# Fitting a minibinder to a Pseudomonas SOS repressor

How does a small helical protein hold a surface that mixes oily side chains, charged groups and exposed backbone? It has to cover the first, complement the second and offer hydrogen bonds to the third, all from one fold. The surface here belongs to a Pseudomonas SOS response transcriptional repressor, a RecA-mediated autopeptidase. Every structure and verdict below comes from computer prediction, with no laboratory measurement behind it.

Target sequence: MERHERIARAIKLSGKKKGEIASLCGVANSAVTQWVTGESKSLRPENLYALAKATGFRAEWLAIGEGDEQEASESNVAMAAQPTKSFRYPVVSWVAAGSWAEAVEPYPAGTSDTYEYSEYDSKGPAFWLKVKGDSMTAPAGQSITEGTLILVDTEAEVLPGKLVVAKLPDSNEATFKKLVSDGGQWFLKPLNPGYPIQPFNENCRIVGVVVQALQKFY

Starting binder: MSEREKRIEELKERIKNLRKKRRKRAKKKLSEEEFEEYEKVSEEIQKFIDENPEGDLEELEKYFSVYLLYDNPRVLFRRIKKIVKAKQ

The two are predicted to dock like this:
């Protein structure tokens, strides 16, 4: 990887535009362009360190490709940019989720007093459910414990292995399970082996796919 | 009737019943214009099912799973539209 390619990578991963980089470095936009294209055969030390500061990349790596791209430190986690985008989805009951599956009209988003935020940008209706019971709590592997918030996207693609919220015909409440297939047949599988696997048939409905789990310890 | 032929006929009947159920929901939830396109696409799927002369079980199971898993009319519509486009 040549120097100009390392500089282009650093600017791209910084999320900053060339104009912003130029301003932070105290140079013209044309200078940044020359650095990125390789038209500039050398970088003055002050520009190299300004670029490192502006991008968060190591000056030595930018200059000659030696060492790590960024300093390995505890502050790397703290230096991560805060998400600039946050979406709000209602927290609903398991009965309301079950009604969603049966309703002619969508469940109104404004009927909940409680909301929770996510970086997940749902293209269709979405909502949070608070996990009840331990049917998705497992001794090993993937495990979602009681009290966890799960974000359900009602228009996400349904694939084998996805965690889903489904409506069974004999209950007014939705249920949270893993969707699996075997030999052309479909099943709802609890992650807790102490609970039975159930067939998914024509009388069942997929409410949506679980796209996020959120636990708060505070 | 052979066991394979029995399975094919059972699967076709299950798909038929699912298509009826999904159509009812689609008519209620989609706009009139969207529903007209849905009907055209759904009829193309039925044509593919009818033109399955060698009894390709894998293809029938594919159609069955699409109608089984996608109860949401907008999601179902997107999925069957993709299938029809892929066969053109």
């Amino acid at each position: 990887m040549e120097r100009h390619e390392r500089i282009a990578r650093a600017i791209k991963l910084s999320g900053k535009k060339k104009g912003e980089i130029a301003s932070l470095c105290g140079v013209a936009n044309s200078a940044v362009t020359q650095w990125v294209t390789g038209e500039s055969k050398s970088l003055r030390p002050e520009n190299l360190y300004a670029l490192a500061k502006a991008t968060g990349f190591r000056a030595e790596w930018l200059a000659i490709g030696e060492g790590d791209e960024q300093e390995a430190s505890e502050s790397n986690v703290a230096m991560a940019a805060q998400p600039t985008k946050s979406f709000r989805y209602p927290v609903v009951s398991w009965v309301a989720a079950g009604s969603w599956a049966e309703a002619v009209e969508p469940y109104p988003a404004g009927t909940s007093d409680t909301y929770e935020y996510s970086e997940y940008d749902s293209k269709g209706p979405a909502f949070w459910l608070k996990v009840k019971g331990d049917s998705m709590t497992a001794p090993a592997g993937q495990s979602i414990t009681e009290g966890t918030l799960i974000l359900v996207d009602t228009e996400a693609e349904v694939l084998p292995g996805k965690l889903v919220v489904a409506k069974l015909p004999d209950s007014n409440e939705a249920t949270f399970k893993k969707l699996v297939s075997d030999g052309g047949q479909w099943f709802l599988k609890p992650l807790n082996p102490g609970y039975p696997i159930q067939p998914f048939n024509e009388n069942c409905r997929i409410v949506g796919v679980v796209v996020q789990a959120l636990q708060k310890f505070y | 009737m052979s066991e394979r032929e029995k399975r094919i006929e059972e699967l076709k009947e299950r798909i038929k019943n699912l298509r009826k159920k999904r159509r009812k929901r689609a008519k209620k939830k989609l706009s009139e214009e969207e529903f007209e396109e849905y009907e055209k696409v759904s009829e193309e799927i039925q044509k593919f099912i009818d033109e399955n002369p060698e009894g390709d079980l894998e293809e029938l199971e594919k159609y069955f799973s699409v109608y089984l898993l996608y109860d949401n009319p907008r999601v179902l519509f997107r999925r069957i539209k993709k299938i029809v486009k892929a066969k053109q």

The binder has 88 residues, so any residue numbered 100 or higher is the target's. Each step alters the parent sequence, meaning the best design so far, and is judged against it.

## Step 1: p.Tyr70Gln and p.Asp71Asn

Q: What do two amides do in the loop after helix 3?

A: The predicted effect is positive, and this becomes the parent sequence. Gln70 keeps the tyrosine's contact and backbone hydrogen bond with Val158. Asn71 gives up the aspartate's salt bridge to Arg205 but still rests against it, and gains a hydrogen bond to the Ile206 backbone. Unlike a carboxylate, an amide can donate hydrogen bonds, which may suit this strand, though neither change is tested alone.

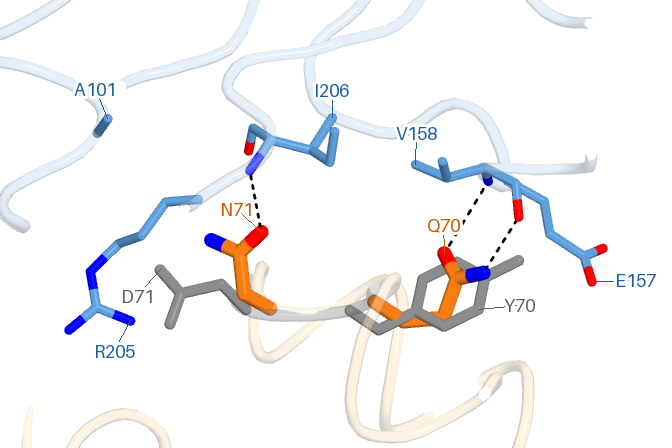
The p.Tyr70Gln and p.Asp71Asn changes near Val158, Arg205 and Ile206, with old side chains gray, new ones orange and target residues blue. These views use one predicted model apiece and draw its polar contacts as dashes; the text follows the consensus of the predictions, so the two can differ.

## Step 2: p.Leu18Gly and p.Arg22Ile

Q: How does helix 1 respond to glycine and isoleucine?

A: The variant is expected to be a much weaker binder and is dropped. Leu18 lies against Glu202, while Gly18 loses that contact and may loosen the helix. Ile22 removes a positive charge near Arg205, seemingly a relief, but finds no lasting partner. The binder also settles differently on the target.

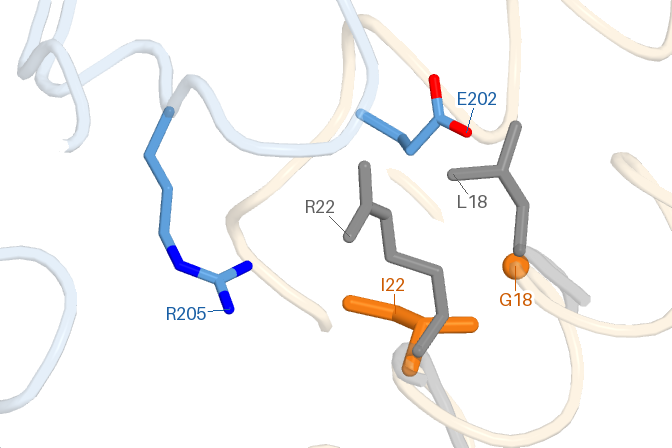
The p.Leu18Gly and p.Arg22Ile changes, with target Glu202 and Arg205.

## Step 3: p.Leu69Lys and p.Gln70Gly

Q: What happens with lysine and glycine where helix 3 ends?

A: The predicted effect is strongly negative, so the parent sequence stays. Leu69 normally nestles among Val158, Leu179, Trp186 and Phe200, with Gln70 bonded to the Val158 backbone. The variant cannot be placed reliably. Burying a charge in that oily patch is a likely cause, although glycine's flexibility could contribute.

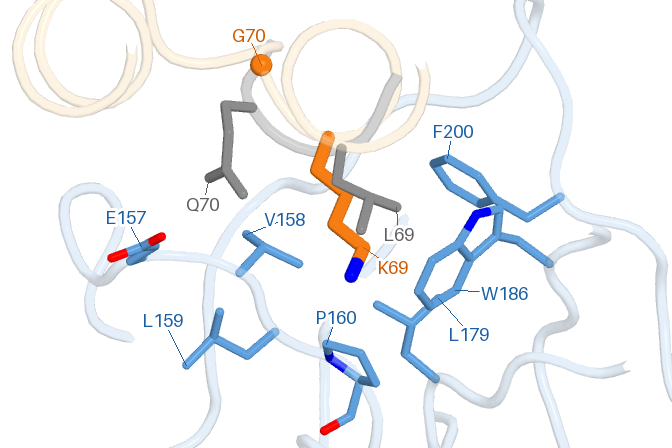
The p.Leu69Lys and p.Gln70Gly variant laid onto the earlier pose, near Val158, Leu179, Trp186 and Phe200.

## Step 4: p.Lys29Phe and p.Leu57Ile

Q: What comes of a ring in helix 1 and an isomer swap in helix 3?

A: This design is expected to be a stronger binder and takes over as the parent sequence. Lys29 only grazes Ala103 and Val104, whereas Phe29 lies against Glu105 and Pro106. Aromatic rings pair well with proline, making this a plausible source of the gain, since position 57 stays off the target. Arg25 and Asn71 also add backbone hydrogen bonds to Trp100 and Ala101, respectively.

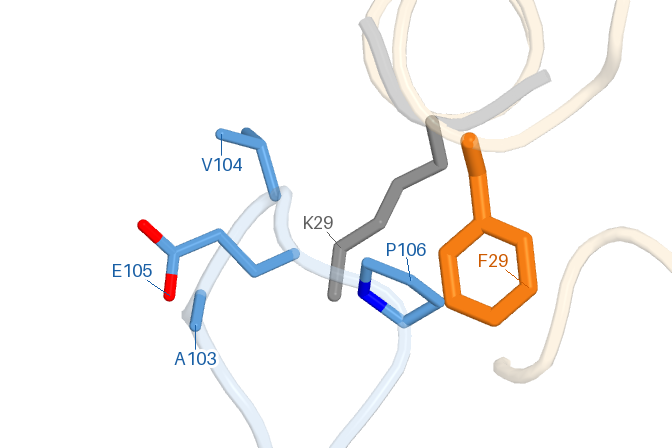
The p.Lys29Phe change beside target Ala103, Val104, Glu105 and Pro106.

## Step 5: p.Lys85Glu and p.Ala86Glu

Q: What does negative charge do near the end of helix 4?

A: The predicted effect is neutral, and the changes are not kept. Neither position engages the target before or after, which probably explains the indifference.

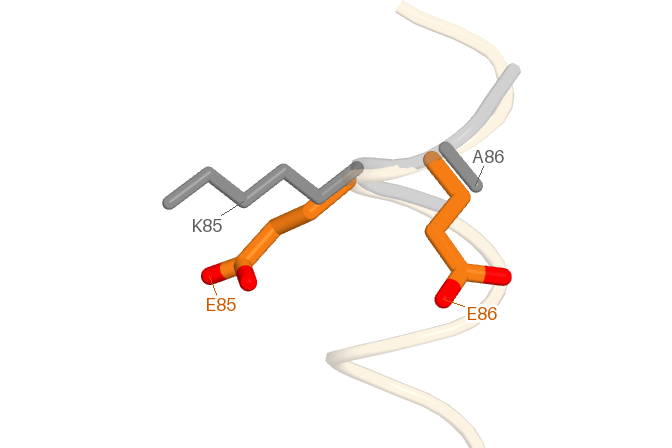
The p.Lys85Glu and p.Ala86Glu changes, with no target residue close enough to draw.

## Step 6: p.Lys24Glu and p.Pro53Glu

Q: How do glutamates fare in helix 1 and a loop?

A: Predicted binding is about the same, leaving the parent sequence in place. Neither site has a lasting target contact. Elsewhere, Arg25 loses its bond to Trp100 and Phe29 leaves Glu105, suggesting that those particular contacts are dispensable.

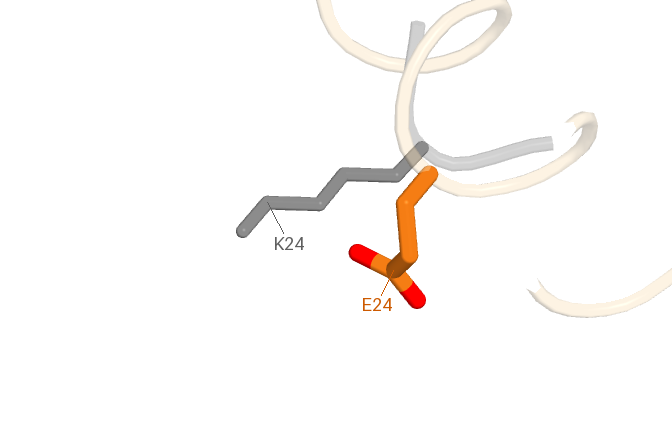
The p.Lys24Glu change, with no target residue near enough to show.

## Step 7: p.Arg14Lys, p.Arg22Gln and p.Glu61Gln

Q: What follows from three polar swaps in helices 1 and 3?

A: A much weaker binder is expected, and the set is discarded. Lys14 still touches Glu202 but lacks the arginine's salt bridge, perhaps because it has less reach. Gln22 removes the charge near Arg205, and position 61 stays clear of the target. Ser65 gains a hydrogen bond to Trp186, while Asn71 loses its bond to Ala101. The missing salt bridge is a reasonable suspect, but it is not isolated.

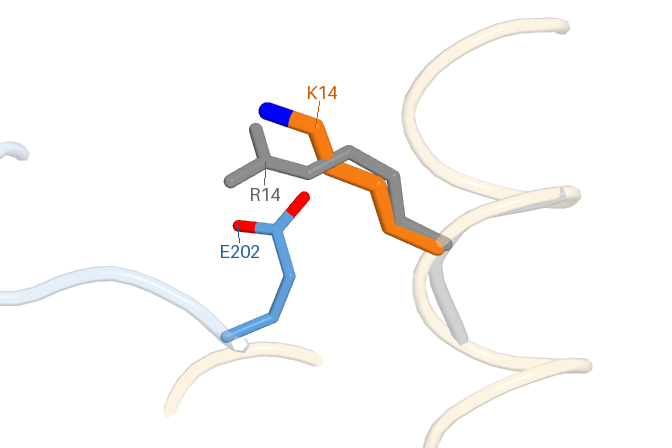
The p.Arg14Lys change beside Glu202, with the old binder laid onto the new pose.

## Step 8: p.Arg22Ile, p.Phe29Arg and p.Gln70Arg

Q: What if arginine leaves one site and appears at two others?

A: The predicted effect is sharply negative, and the parent sequence stands. No dependable binding arrangement emerges. Arg29 replaces the ring that covers Pro106, and Arg70 puts a long, charged side chain beside Val158. Either could be costly, as could Ile22, which also features in step 2.

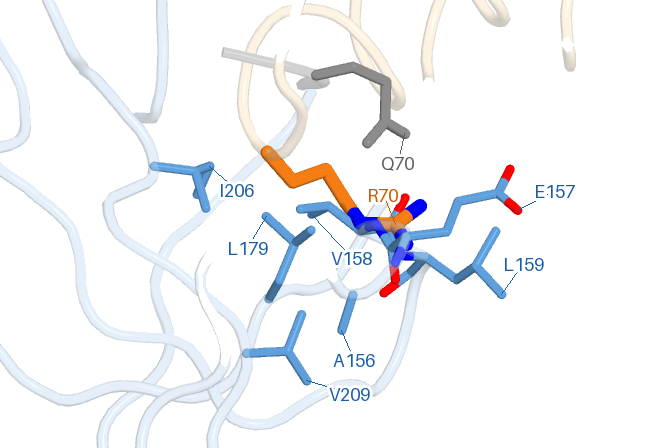
The p.Gln70Arg change laid onto the earlier pose, near Glu157, Val158, Leu179 and Ile206.

## Step 9: p.Phe29Met and p.Phe64Met

Q: How does methionine compare with phenylalanine in helices 1 and 3?

A: The variant is expected to be a weaker binder and is set aside. Met29 keeps Pro106 but not Glu105, Met64 still meets Glu202, and Asn71 loses its bond to Ile206. Flat, rigid rings may support this interface better than flexible chains, at one position or both.

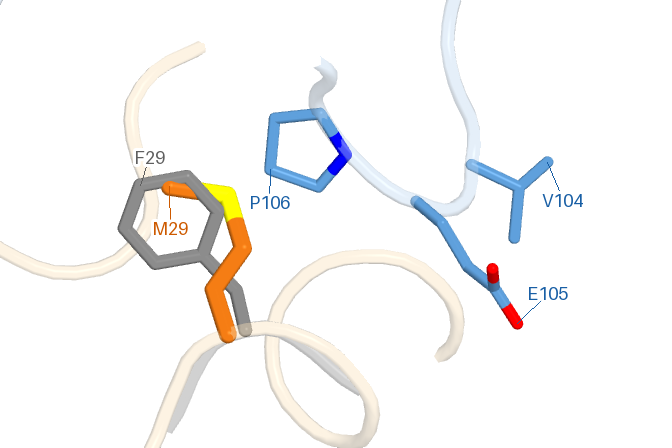
The p.Phe29Met change beside Val104, Glu105 and Pro106.

## Step 10: p.Glu13Arg, p.Lys21Met and p.Arg79Ala

Q: What does reshuffling the charges on helices 1 and 4 do?

A: The predicted effect is positive, giving a new parent sequence. Position 13 stays off the target. Lys21 brushes Glu202 and Asn203, while Met21 brushes Glu202 and Arg205, possibly a more comfortable neighbor for an uncharged residue. Ala79 surrenders the salt bridge to Glu157, but Lys82 takes it over. These contacts do not clearly account for the gain.

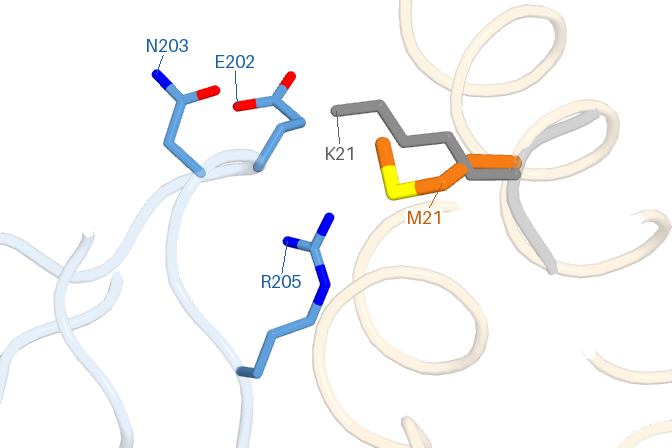
The p.Lys21Met change near Glu202, Asn203 and Arg205.

## Step 11: p.Leu18Phe and p.Arg25Asn

Q: How does helix 1 handle one larger and one smaller residue?

A: Expect a far weaker binder from this pair, which is not retained. Phe18 keeps the leucine's contact with Glu202. Arg25, however, lies along Glu102 and hydrogen-bonds to the backbone of Trp100, Ala101 and Ala103, whereas Asn25 merely skims Val104. Asparagine is probably too short for the job. Lys28 also leaves Val104, and Phe29 leaves Pro106.

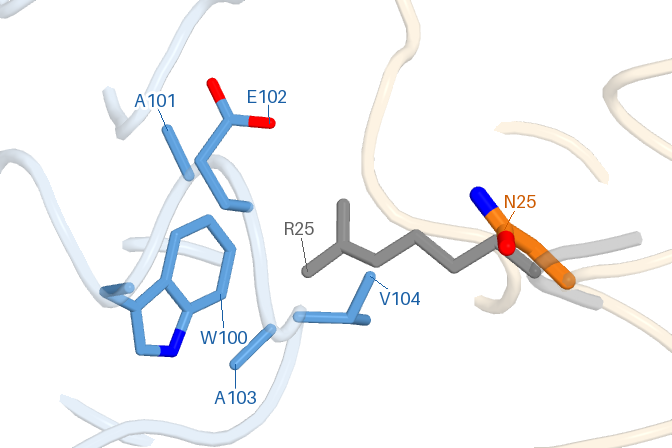
The p.Arg25Asn change beside target Trp100 through Val104.

## Step 12: p.Arg25Lys and p.Arg74Phe

Q: What happens when helices 1 and 4 each trade away an arginine?

A: The prediction is essentially unchanged, so the parent sequence remains. Lys25 keeps only the backbone bond to Ala101, while Phe74 loses the salt bridge to Glu155 and hardly reaches it. Met21 settles against Arg205, which may compensate. A long, positive side chain seems sufficient at 25, and the salt bridge from 74 appears optional.

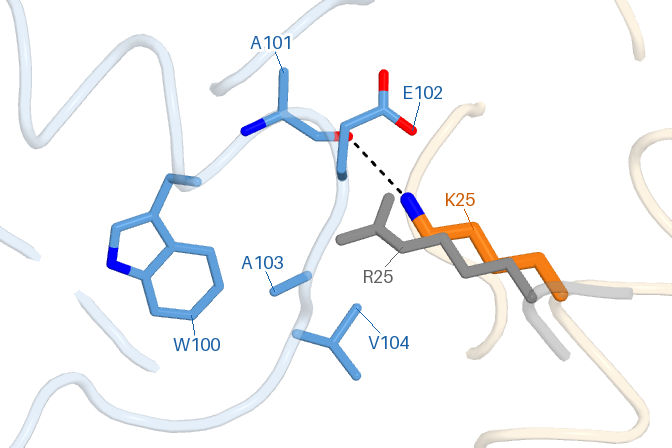
The p.Arg25Lys change beside Trp100, Ala101, Glu102, Ala103 and Val104.

## Step 13: p.Leu69Asp and p.Ala79Arg

Q: What about an acid in helix 3 and a base in helix 4?

A: The predicted effect is heavily negative, and both changes are dropped. The complex has no trustworthy predicted arrangement. Arg79 restores a residue that earlier designs accommodate beside Glu157, so suspicion falls on Asp69. As with lysine, its charge would be costly to strip of water and bury against Leu179, Trp186 and Phe200.

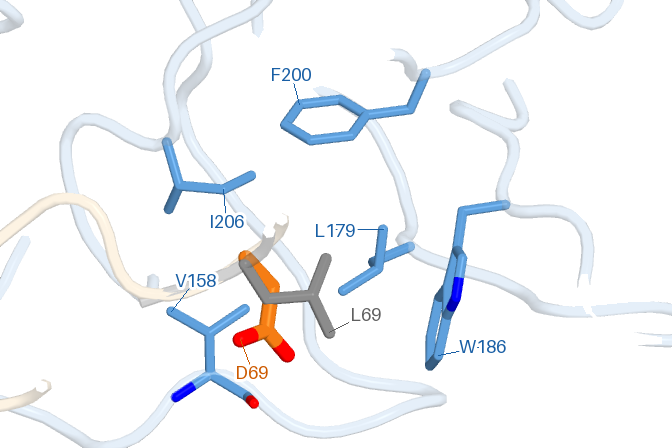
The p.Leu69Asp change laid onto the earlier pose, among Val158, Leu179, Trp186, Phe200 and Ile206.

## Step 14: p.Leu18Arg, p.Arg25Met and p.Phe64Ile

Q: How does rearranging charge and bulk across helices 1 and 3 play out?

A: This variant is expected to be a much weaker binder and goes no further. Its position on the target is uncertain. Met25 has length but lacks side-chain hydrogen bond donors for the backbone around Ala101. The other changes replace Leu18 and Phe64, which both rest on Glu202, so blame cannot be assigned.

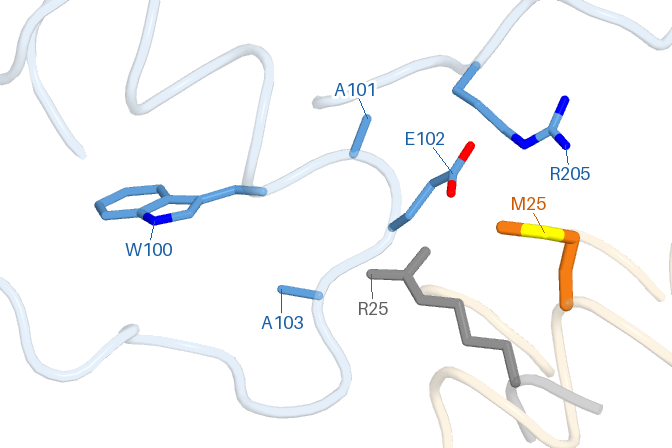
The p.Arg25Met change laid onto the earlier pose, near Trp100, Ala101, Glu102, Ala103 and Arg205.

## Step 15: p.Leu68Met and p.Arg74Tyr

Q: What do methionine in helix 3 and tyrosine in helix 4 bring?

A: The predicted effect is large and negative; the parent sequence holds. Met68 retains the leucine's partners, Trp186, Phe200, Asn201 and Glu202, but Phe64 moves from Glu202 to Trp186. Tyr74 forfeits the salt bridge to Glu155, and Lys82 loses its own to Glu157. Since a ring at 74 is tolerated in step 12, altered packing around 68 may matter more, though that is unproven.

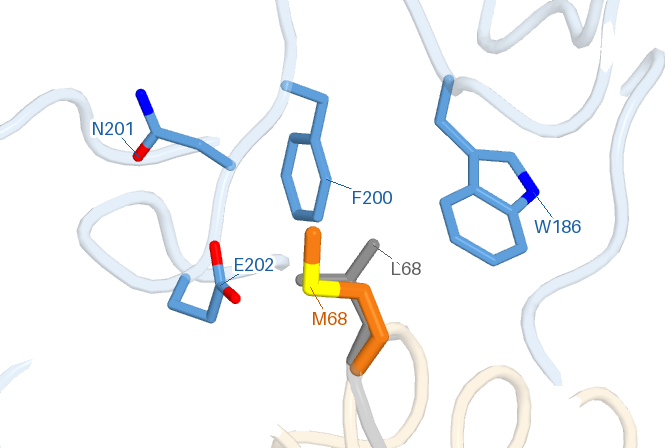
The p.Leu68Met change against Trp186, Phe200, Asn201 and Glu202.

## Step 16: p.Arg14Asn, p.Gln70His and p.Asn72Val

Q: What results from altering helix 1 and the loop after helix 3 together?

A: A far weaker binder is expected, and nothing is kept. Asn14 loses the salt bridge to Glu202. His70 still touches Val158 but lacks the backbone hydrogen bond, and Val72 loses the asparagine's bond to the Thr154 backbone. Leu18 and Arg25 shed contacts too. The penalty may reflect these polar losses combined.

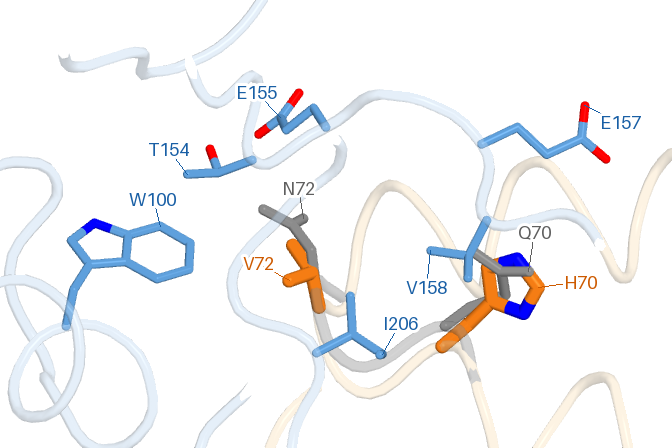
The p.Gln70His and p.Asn72Val changes near Thr154, Glu155, Glu157 and Val158.

## Step 17: p.Lys28Asp, p.Ser65Phe and p.Arg74Ile

Q: How does the binder take a change in each of helices 1, 3 and 4?

A: The predicted effect is strongly negative, so the parent sequence is unchanged. Asp28, Phe65 and Ile74 still touch Val104, Trp186 and Glu155, respectively, but the salt bridge from 74 is gone. So are the backbone bonds from Asn71 to Ala101 and from Arg78 to Glu155. A bulky ring replacing serine might push the binder out of alignment, but the contacts leave the cause open.

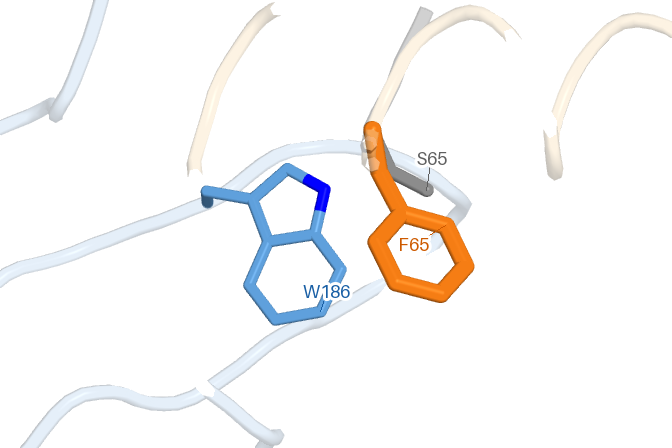
The p.Ser65Phe change beside target Trp186.

## The resulting design

The best design comes from step 10 and is expected to be a much stronger binder than the start, with a confidently predicted interface. It carries p.Glu13Arg, p.Lys21Met, p.Lys29Phe, p.Leu57Ile, p.Tyr70Gln, p.Asp71Asn and p.Arg79Ala.

Final sequence: MSEREKRIEELKRRIKNLRKMRRKRAKKFLSEEEFEEYEKVSEEIQKFIDENPEGDIEELEKYFSVYLLQNNPRVLFRAIKKIVKAKQ

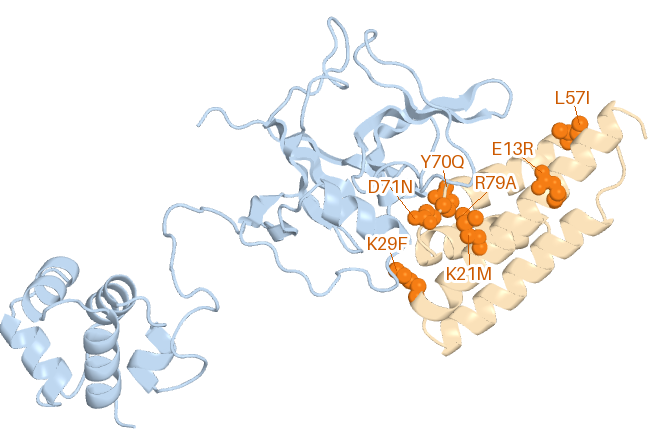
The whole final complex, with the target pale blue, the binder pale orange and side chains that differ from the start as orange spheres.

## What this target wants

Every step combines changes, so preferences at single positions are inferences. The predictions favor a hydrophobic center, with binder Leu68 and Leu69 covering the patch formed by Val158, Leu179, Trp186 and Phe200, and a small Ser65 alongside.

Around it, they favor Arg14 pairing with Glu202, supported by Leu18 and Phe64. Position 25 suits arginine or lysine reaching the backbone around Ala101, and 29 suits an aromatic ring against Pro106. Amides at 70, 71 and 72 suit a loop that bonds to the backbone of Val158, Ile206 and Thr154. Arg78 and Lys82 answer the acidic Glu155 and Glu157, while Arg74 looks replaceable in at least one setting.

The predictions argue against charge at 69, short or nonpolar residues at 25, and replacing Arg14. Removing Arg22 also calls for caution: despite its like-charged neighbor Arg205, every variant without it is predicted to bind much more weakly. Added negative charge at 24, 53, 85 and 86, away from the interface, makes little predicted difference.